Side-chain choices in a nanobody against a YheU family protein

The target, a YheU family protein from Gammaproteobacteria, has this sequence: MIIPYEQLHPDTLNALIEEFVSRDGTDYGTNEISLAAKVEQVRCKLAAGEAVILFSESKGLCNIVHKDML

The starting nanobody has this sequence: QVQLVESVGGLVQPGDSLRLSCAASGPGFHEYNFAWFRQVPGKEREFVSHIDRLRLEDYADSVEGRFTISRDSAKRTVYLQMNTLAPEDTAAYYCAARRPSYRSLAEAEYYSSWGQGTLVTVSS

In silico complex, binder last:
């Protein structure tokens, strides 16, 4: 089920984005990009409609996916 | 597991551009993060670029601003656009794939699938 990101509580949305960014790894051998910068990149993707939030009823969990998954 | 095949590389002059492609076959293209690595003979594989499932891009400092990674879901292909090539970019280039992980983007051992590599030579 697709959830419009605007319908999530701001704190809930931020936590979801932070979890997503943390699970994809944010460091590489010569450079490290900040968590805040990665969070903002995901926020921009959601605002542009390129990423969407999917809700799993069985787990009560949200995930962030690219719109091409739809 | 996804299977990866890189395009033919090439011999180019300093300042030239070259675009590599990496065809991905098998199930689950959308579930993978993709990266490019390169290797000069006698050295370990070096991280070049990474793209995640939301198309967020990461680059090694040595290529940032010159190289661009992208992915095309319809064609199941990953690209590396290499601009302003220099002799130090000469290497075998490898496409790699992994599922999302807490592990470093730059460590080759955390990638589960690899292409066979393609040679890019920038003349001096």
């Amino acid at each position: 089920m697709i959830i419009p990101y605007e319908q999530l509580h701001p704190d809930t949305l931020n936590a979801l984005i932070e979890e997503f960014v943390s699970r994809d790894g944010t460091d590489y051998g010569t450079n490290e990009i900040s968590l805040a910068a990665k969070v903002e990149q995901v926020r921009c993707k959601l605002a542009a409609g390129e990423a969407v939030i999917l809700f799993s009823e069985s787990k009560g969990l949200c995930n962030i996916v690219h719109k091409d998954m739809l | 597991q996804v299977q990866l095949v890189e395009s033919v590389g090439g011999l180019v002059q300093p300042g030239d551009s070259l675009r590599l492609s990496c065809a991905a076959s098998g199930p689950g293209f959308h579930e993978y993060n993709f990266a490019w690595f390169r290797q000069v003979p006698g050295k370990e594989r070096e991280f070049v670029s990474h793209i995640d499932r939301l198309r967020l891009e990461d680059y090694a400092d040595s290529v940032e601003g010159r190289f661009t990674i992208s992915r095309d879901s319809a064609k199941r292909t990953v690209y590396l656009q290499m601009n302003t090539l220099a002799p130090e970019d000469t290497a075998a280039y490898y496409c790699a794939a992994r599922r999302p992980s807490y592990r470093s983007l730059a460590e080759a051992e955390y990638y589960s699938s690899w292409g066979q590599g393609t040679l890019v030579t920038v003349s001096s």

Residues are numbered sequentially along each chain, without an antibody numbering scheme. On the target, helical Phe20, Val42 and Lys45 and strand residues Ile64 to His66 form a largely nonpolar patch, which the binder's CDR2 covers. CDR3 lies along target Arg23, Asp24 and the loop from Gly25 to Tyr28. All structures and binding effects here are model predictions, and experiments might show otherwise.

Each variant is compared with the parent sequence, the best design up to that point. Replacements are always in the binder.

We begin with S104T in CDR3, where the serine only grazes target Asp27 and Gly29. If it is made, the binder is predicted to bind about equally well, so the parent stays. The threonine hydrogen-bonds to the backbone of target Asp27, but binder Ser73 loses its hydrogen bond to target Asp68, perhaps cancelling the gain.

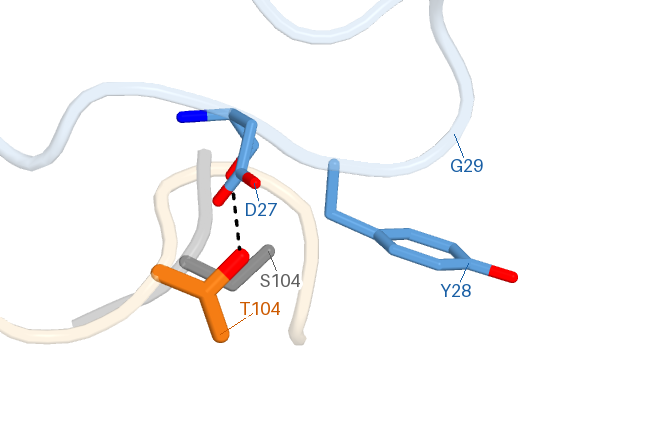
S104T is shown near target Asp27, Tyr28 and Gly29, with the old side chain gray, the new one orange and target residues blue. In every panel, a dashed line is a polar contact in that particular model; the text follows the consensus of the predictions, so the two can differ.

In H30R+L105E+A106L, His30 of CDR1 starts against target Met69, Leu105 against target Gly25 and Tyr28, and Ala106 against that same tyrosine. The variant engages the target less strongly than the parent in the model, with no reliable placement. A charge at nonpolar position 105 may be costly, but the replacements cannot be separated.

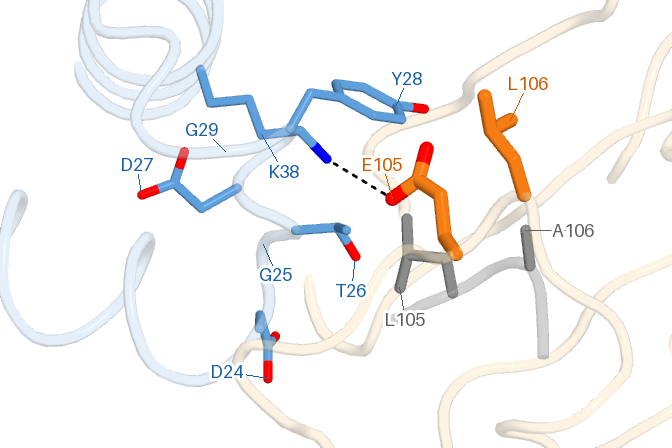
L105E and A106L are shown with target Asp24 to Gly29 and Lys38.

Now evaluate R53Y+L54F+Y59E. Binder Arg53 forms a salt bridge with target Asp24, Leu54 sits among target Phe20, Val42 and Ile64 to His66, and Tyr59 brushes target Tyr28 and Asn31. Predicted binding is weaker, and the arrangement is uncertain. Crowding by the phenylalanine and loss of the salt bridge are both possible causes.

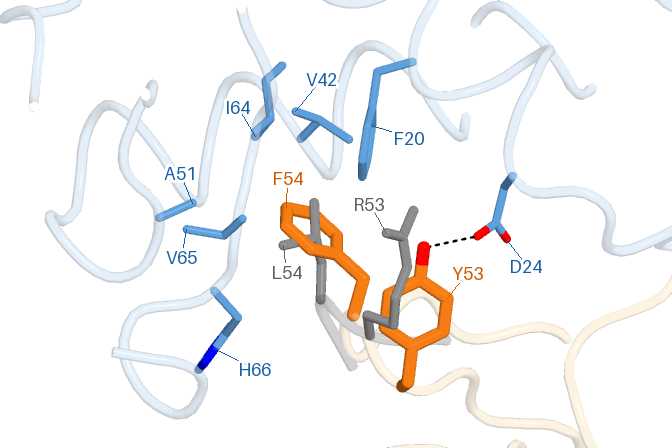
L54F and R53Y are shown among target residues including Phe20, Asp24, Val42 and Ile64.

R55G+L105P replaces an arginine that lies against target His66, hydrogen-bonds to it and pairs with target Asp68, along with the leucine on the target loop. This variant is predicted to show weaker binding than the parent. No dependable complex emerges; glycine removes a side chain and proline restricts the backbone, and either could matter.

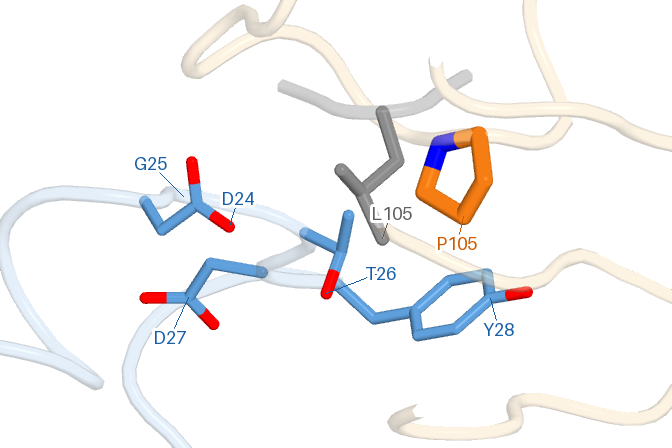
L105P is shown beside target Asp24 to Tyr28.

S104T+L105F combines the earlier threonine with a ring in place of the leucine touching target Gly25 and Tyr28. Adding both is expected to make binding tighter, and this variant becomes the parent. Phe105 lies along target Gly25, Thr26 and Asp27, and Thr104 hydrogen-bonds to the backbone of target Thr26. Binder Arg98 and Tyr102 gain hydrogen bonds to the target's Asp24 backbone and Glu19, respectively, while binder Ser73 again loses its own. Since S104T alone is predicted to be neutral, the ring probably matters, perhaps by lying flat on backbone that glycine leaves exposed, though it may need the threonine.

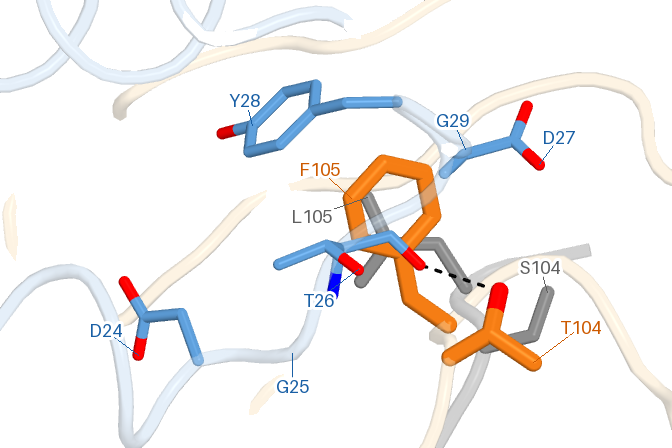
L105F and S104T are shown along target Asp24 to Gly29.

L54I changes the branching of the side chain nestled among target Phe20, Val42, Ala51 and Ile64 to His66. The predicted effect is strongly affinity-enhancing, and the replacement is carried forward. Isoleucine keeps those neighbors and also reaches target Lys45. Binder Asp52 now touches target Phe20, although binder Arg53 gives up its salt bridge. Leucine and isoleucine are the same size, so shape is the likely explanation: a branch nearer the backbone seems to fit this pocket better.

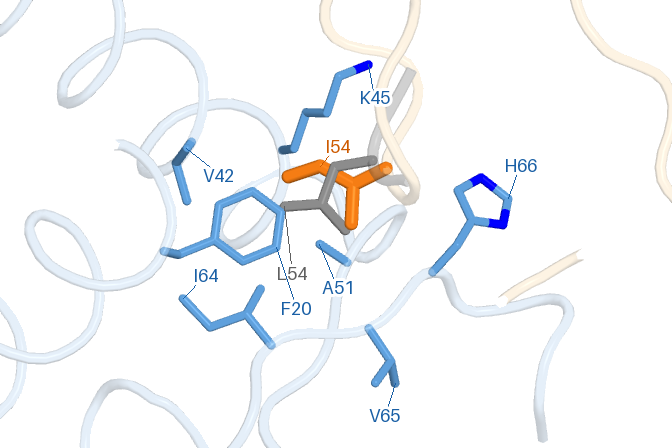
L54I is shown among target Phe20, Val42, Lys45, Ala51 and Ile64 to His66.

I54V+F105I alters both that pocket residue and the ring resting on target Gly25 and Thr26. With these replacements, the binder is expected to bind far worse. Its position is unresolved. Valine may underfill the pocket, and isoleucine offers the loop no flat face.

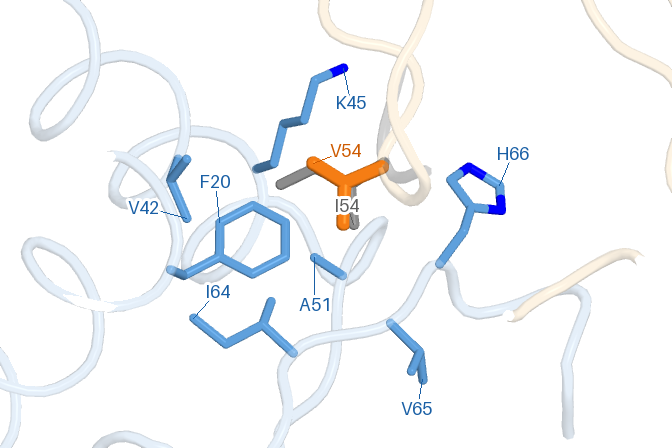
I54V is shown with target Phe20, Val42, Lys45, Ala51 and Ile64 to His66.

In R53K+P100L+S101T, the old arginine touches target Phe20, the proline touches target Arg23, and the serine pairs backbone to backbone with target Arg23 and Gly25. The variant engages the target much less strongly in the model, which cannot place it reliably. Losing proline's rigidity may disturb CDR3, but no single cause is established.

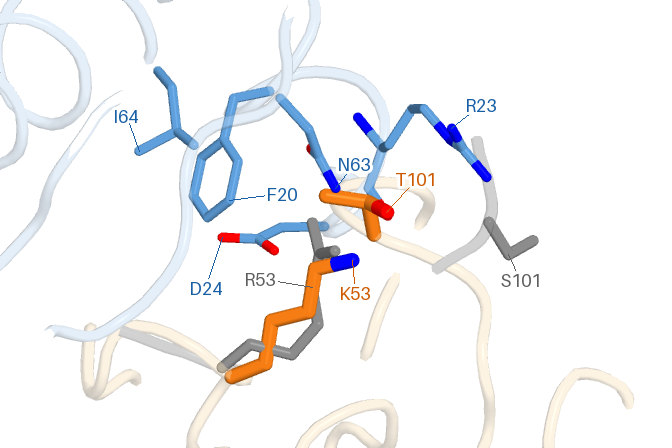
S101T and R53K are laid onto the parent's pose near target Phe20, Arg23, Asp24, Asn63 and Ile64.

Consider R55F+S101D+Y110H. Binder Arg55 contacts target His66 and Asp68, Ser101 makes the backbone pairing just described, and Tyr110 has no lasting partner. Computed binding is stronger, and all three replacements enter the parent. Phe55 rests on target His66 without the former polar bonds, and His110 stays uninvolved. Asp101 keeps the backbone bond to target Arg23 but not Gly25, and binder Tyr102 gains one to the same arginine. Ring packing and an acid near that arginine could both help, apparently outweighing the new proximity of binder Arg53 to its positive charge.

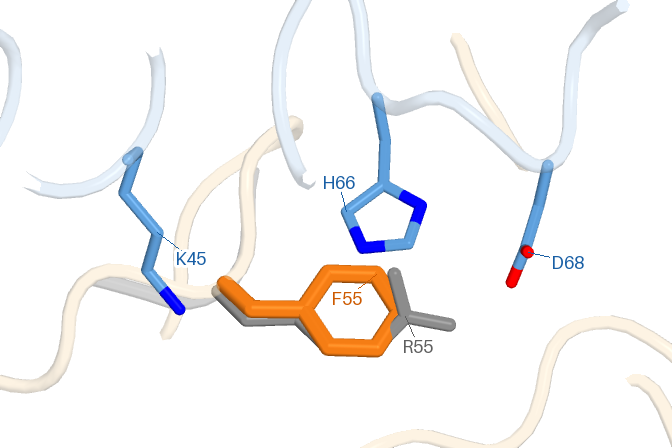
R55F is shown with target Lys45, His66 and Asp68.

Y102R+F105A removes two CDR3 rings. The tyrosine hydrogen-bonds to target Glu19 and lies against target Ser22 and Arg23, while the phenylalanine covers target Gly25 to Asp27. This variant is expected to show weaker binding. Arg102 gains a salt bridge to target Glu19 and a hydrogen bond to target Ser22, but loses the backbone bond to target Arg23. Ala105 offers only a backbone bond to target Gly25, and binder Asn33 releases target Asp24. The new polar contacts apparently cannot repay these losses.

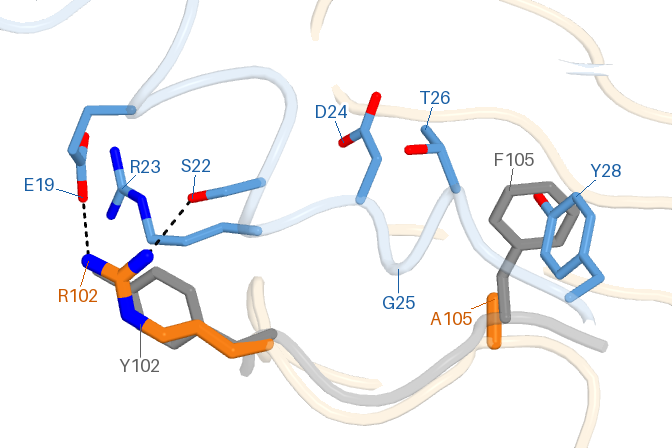
Y102R and F105A are shown with target Glu19, Ser22 to Thr26 and Tyr28.

I54M+L56N replaces the pocket isoleucine and a leucine lying against target Gln41 and Lys45. Adding these is predicted to make binding far weaker. No trustworthy complex is obtained. Unbranched methionine may fit poorly, and asparagine is less suited to the nonpolar stems of those target side chains.

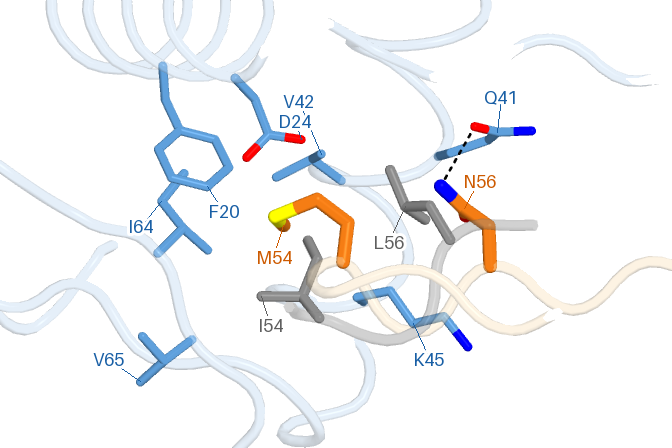
I54M and L56N are shown among target residues including Phe20, Gln41, Val42 and Lys45.

F55I+T104S changes the ring on target His66 and the threonine bonded to the backbone of target Thr26. The pair is predicted to be affinity-reducing. Ile55 still touches the histidine, but Ser104 only skims the loop, and binder Ser73 no longer leans on target Asp68. Either the lost ring or the lost hydrogen bond could be responsible.

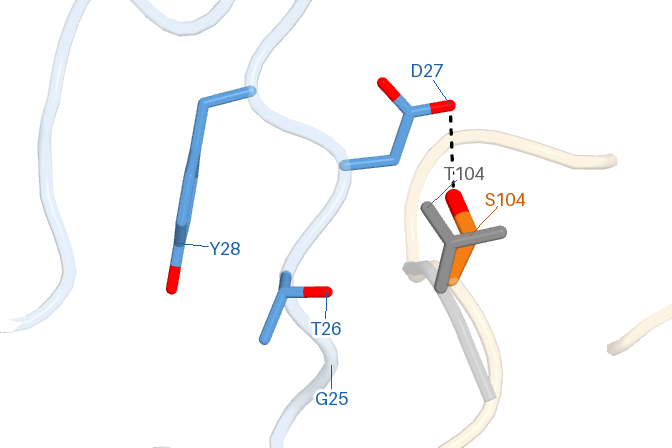
T104S is shown beside target Gly25 to Tyr28.

D52E lengthens a CDR2 acid that touches target Phe20 and sits close to the like-charged target Asp24. If it is made, the binder is expected to bind worse. Glutamate keeps the same partners, so the contacts do not explain the decline; space may simply be tight.

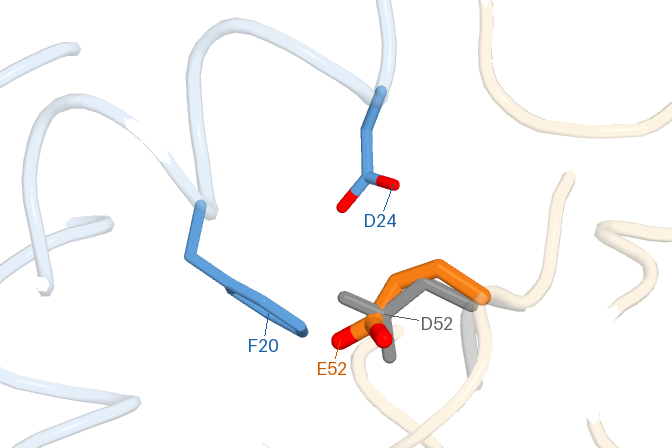
D52E is shown with target Phe20 and Asp24.

I54T+F55A acts on the pocket isoleucine and the neighboring ring on target His66. The variant engages the target far less strongly in the model and has no well-defined position. Threonine brings a hydroxyl to a nonpolar pocket and alanine removes the ring, so lost hydrophobic contact is a plausible cause.

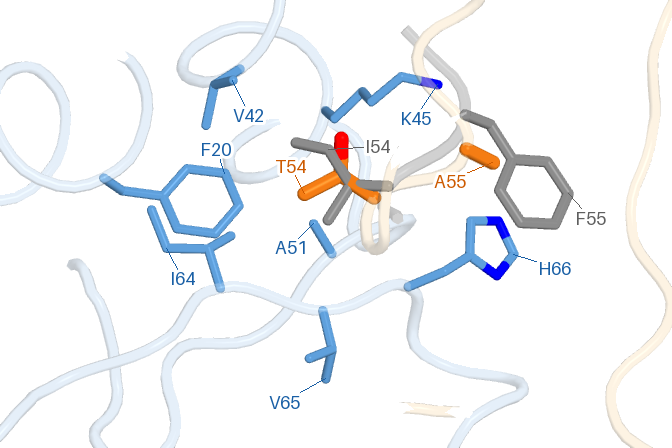
I54T and F55A are shown with target Phe20, Val42, Lys45, Ala51 and Ile64 to His66.

Next evaluate D101T+R103G+E107R. Binder Asp101 pairs with the backbone of target Arg23, Arg103 grazes target Asp24 and Gly25, and Glu107 has no persistent contact. Predicted binding is weaker. Thr101 keeps the pairing, Gly103 bonds to the backbone of target Thr26, and Arg107 reaches target Tyr28. However, binder Asp52 leaves target Phe20 and binder Tyr102 loses its backbone bond to target Arg23, which may outweigh the gains.

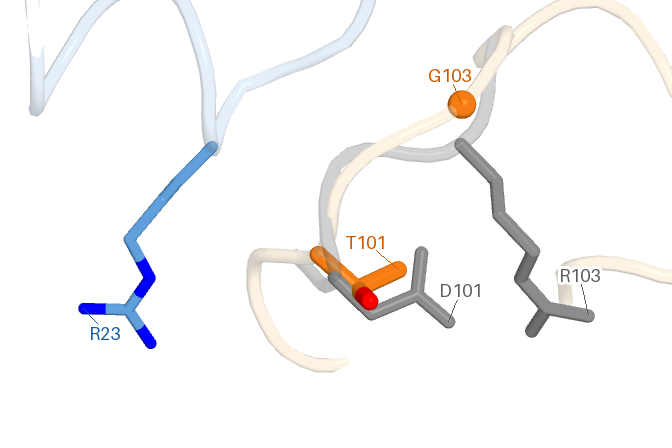
D101T and R103G are shown with target Arg23.

D101T alone isolates the residue paired with target Arg23. This variant is predicted to show weaker binding than the parent. Its own backbone bond survives, but that of binder Tyr102 again disappears. Aspartate may hold the loop in a better shape or complement the arginine's charge, although no salt bridge is seen.

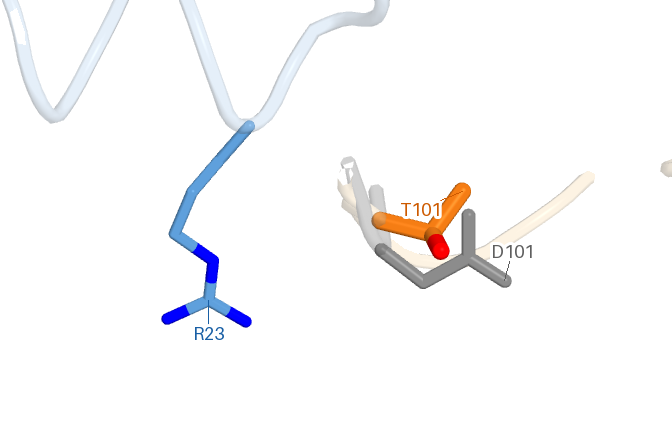
D101T is shown beside target Arg23.

H30L+F105N replaces the histidine on target Met69 and the ring along target Gly25 to Asp27. Adding both is expected to weaken binding. Leu30 touches target Asp68 as well as Met69, whereas Asn105 contacts only target Gly25. As with alanine, reduced coverage of the loop is a likely contributor.

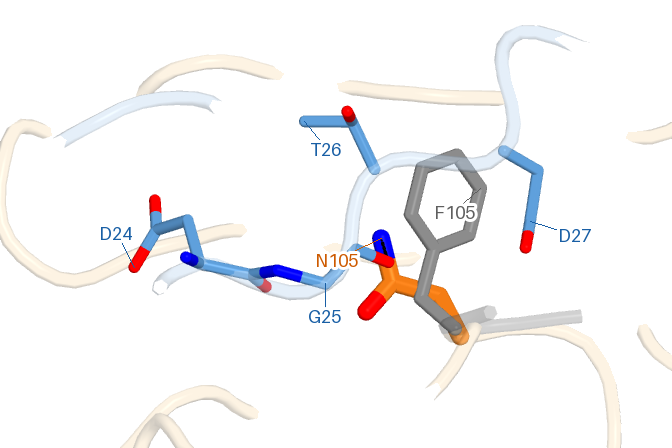
F105N is shown with target Asp24 to Asp27.

I54W puts the largest side chain where isoleucine meets target Phe20, Val42, Lys45, Ala51, Ile64 and Val65. Its predicted effect is strongly affinity-reducing. The model finds no convincing placement, probably because the indole is too bulky for the pocket.

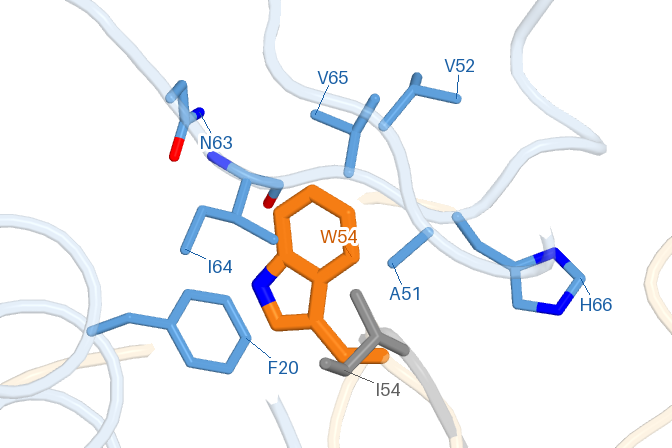
I54W is laid onto the parent's pose among target residues including Phe20, Ala51 and Asn63 to His66.

The best design overall carries L54I+R55F+S101D+S104T+L105F+Y110H. It is predicted to bind far better than the starting nanobody, with a confidently modelled interface, and its sequence is: QVQLVESVGGLVQPGDSLRLSCAASGPGFHEYNFAWFRQVPGKEREFVSHIDRIFLEDYADSVEGRFTISRDSAKRTVYLQMNTLAPEDTAAYYCAARRPDYRTFAEAEHYSSWGQGTLVTVSS

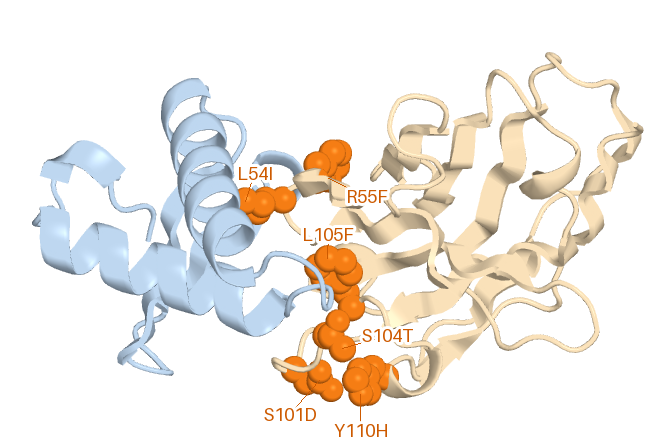
The final complex is shown with the target pale blue, the binder pale orange and the side chains that differ from the start as orange spheres.

The predictions favor, above all, isoleucine at binder position 54, in the pocket around target Phe20, Val42 and Ile64. Around it they favor a short acid at 52, a ring at 55 against target His66 and leucine at 56 against target Gln41 and Lys45. In CDR3 they favor Asp101 and Tyr102 pairing with the backbone of target Arg23, and Thr104 and a flat Phe105 along the target's Gly25 to Asp27 loop. The preferences at 52, 54 and 101 are supported by single replacements, while the others rest on combinations.

The predictions argue against tryptophan at 54, glutamate at 52 and threonine at 101. Less directly, they discourage smaller, polar or unbranched residues at 54, and giving up the CDR3 rings, even in exchange for a salt bridge.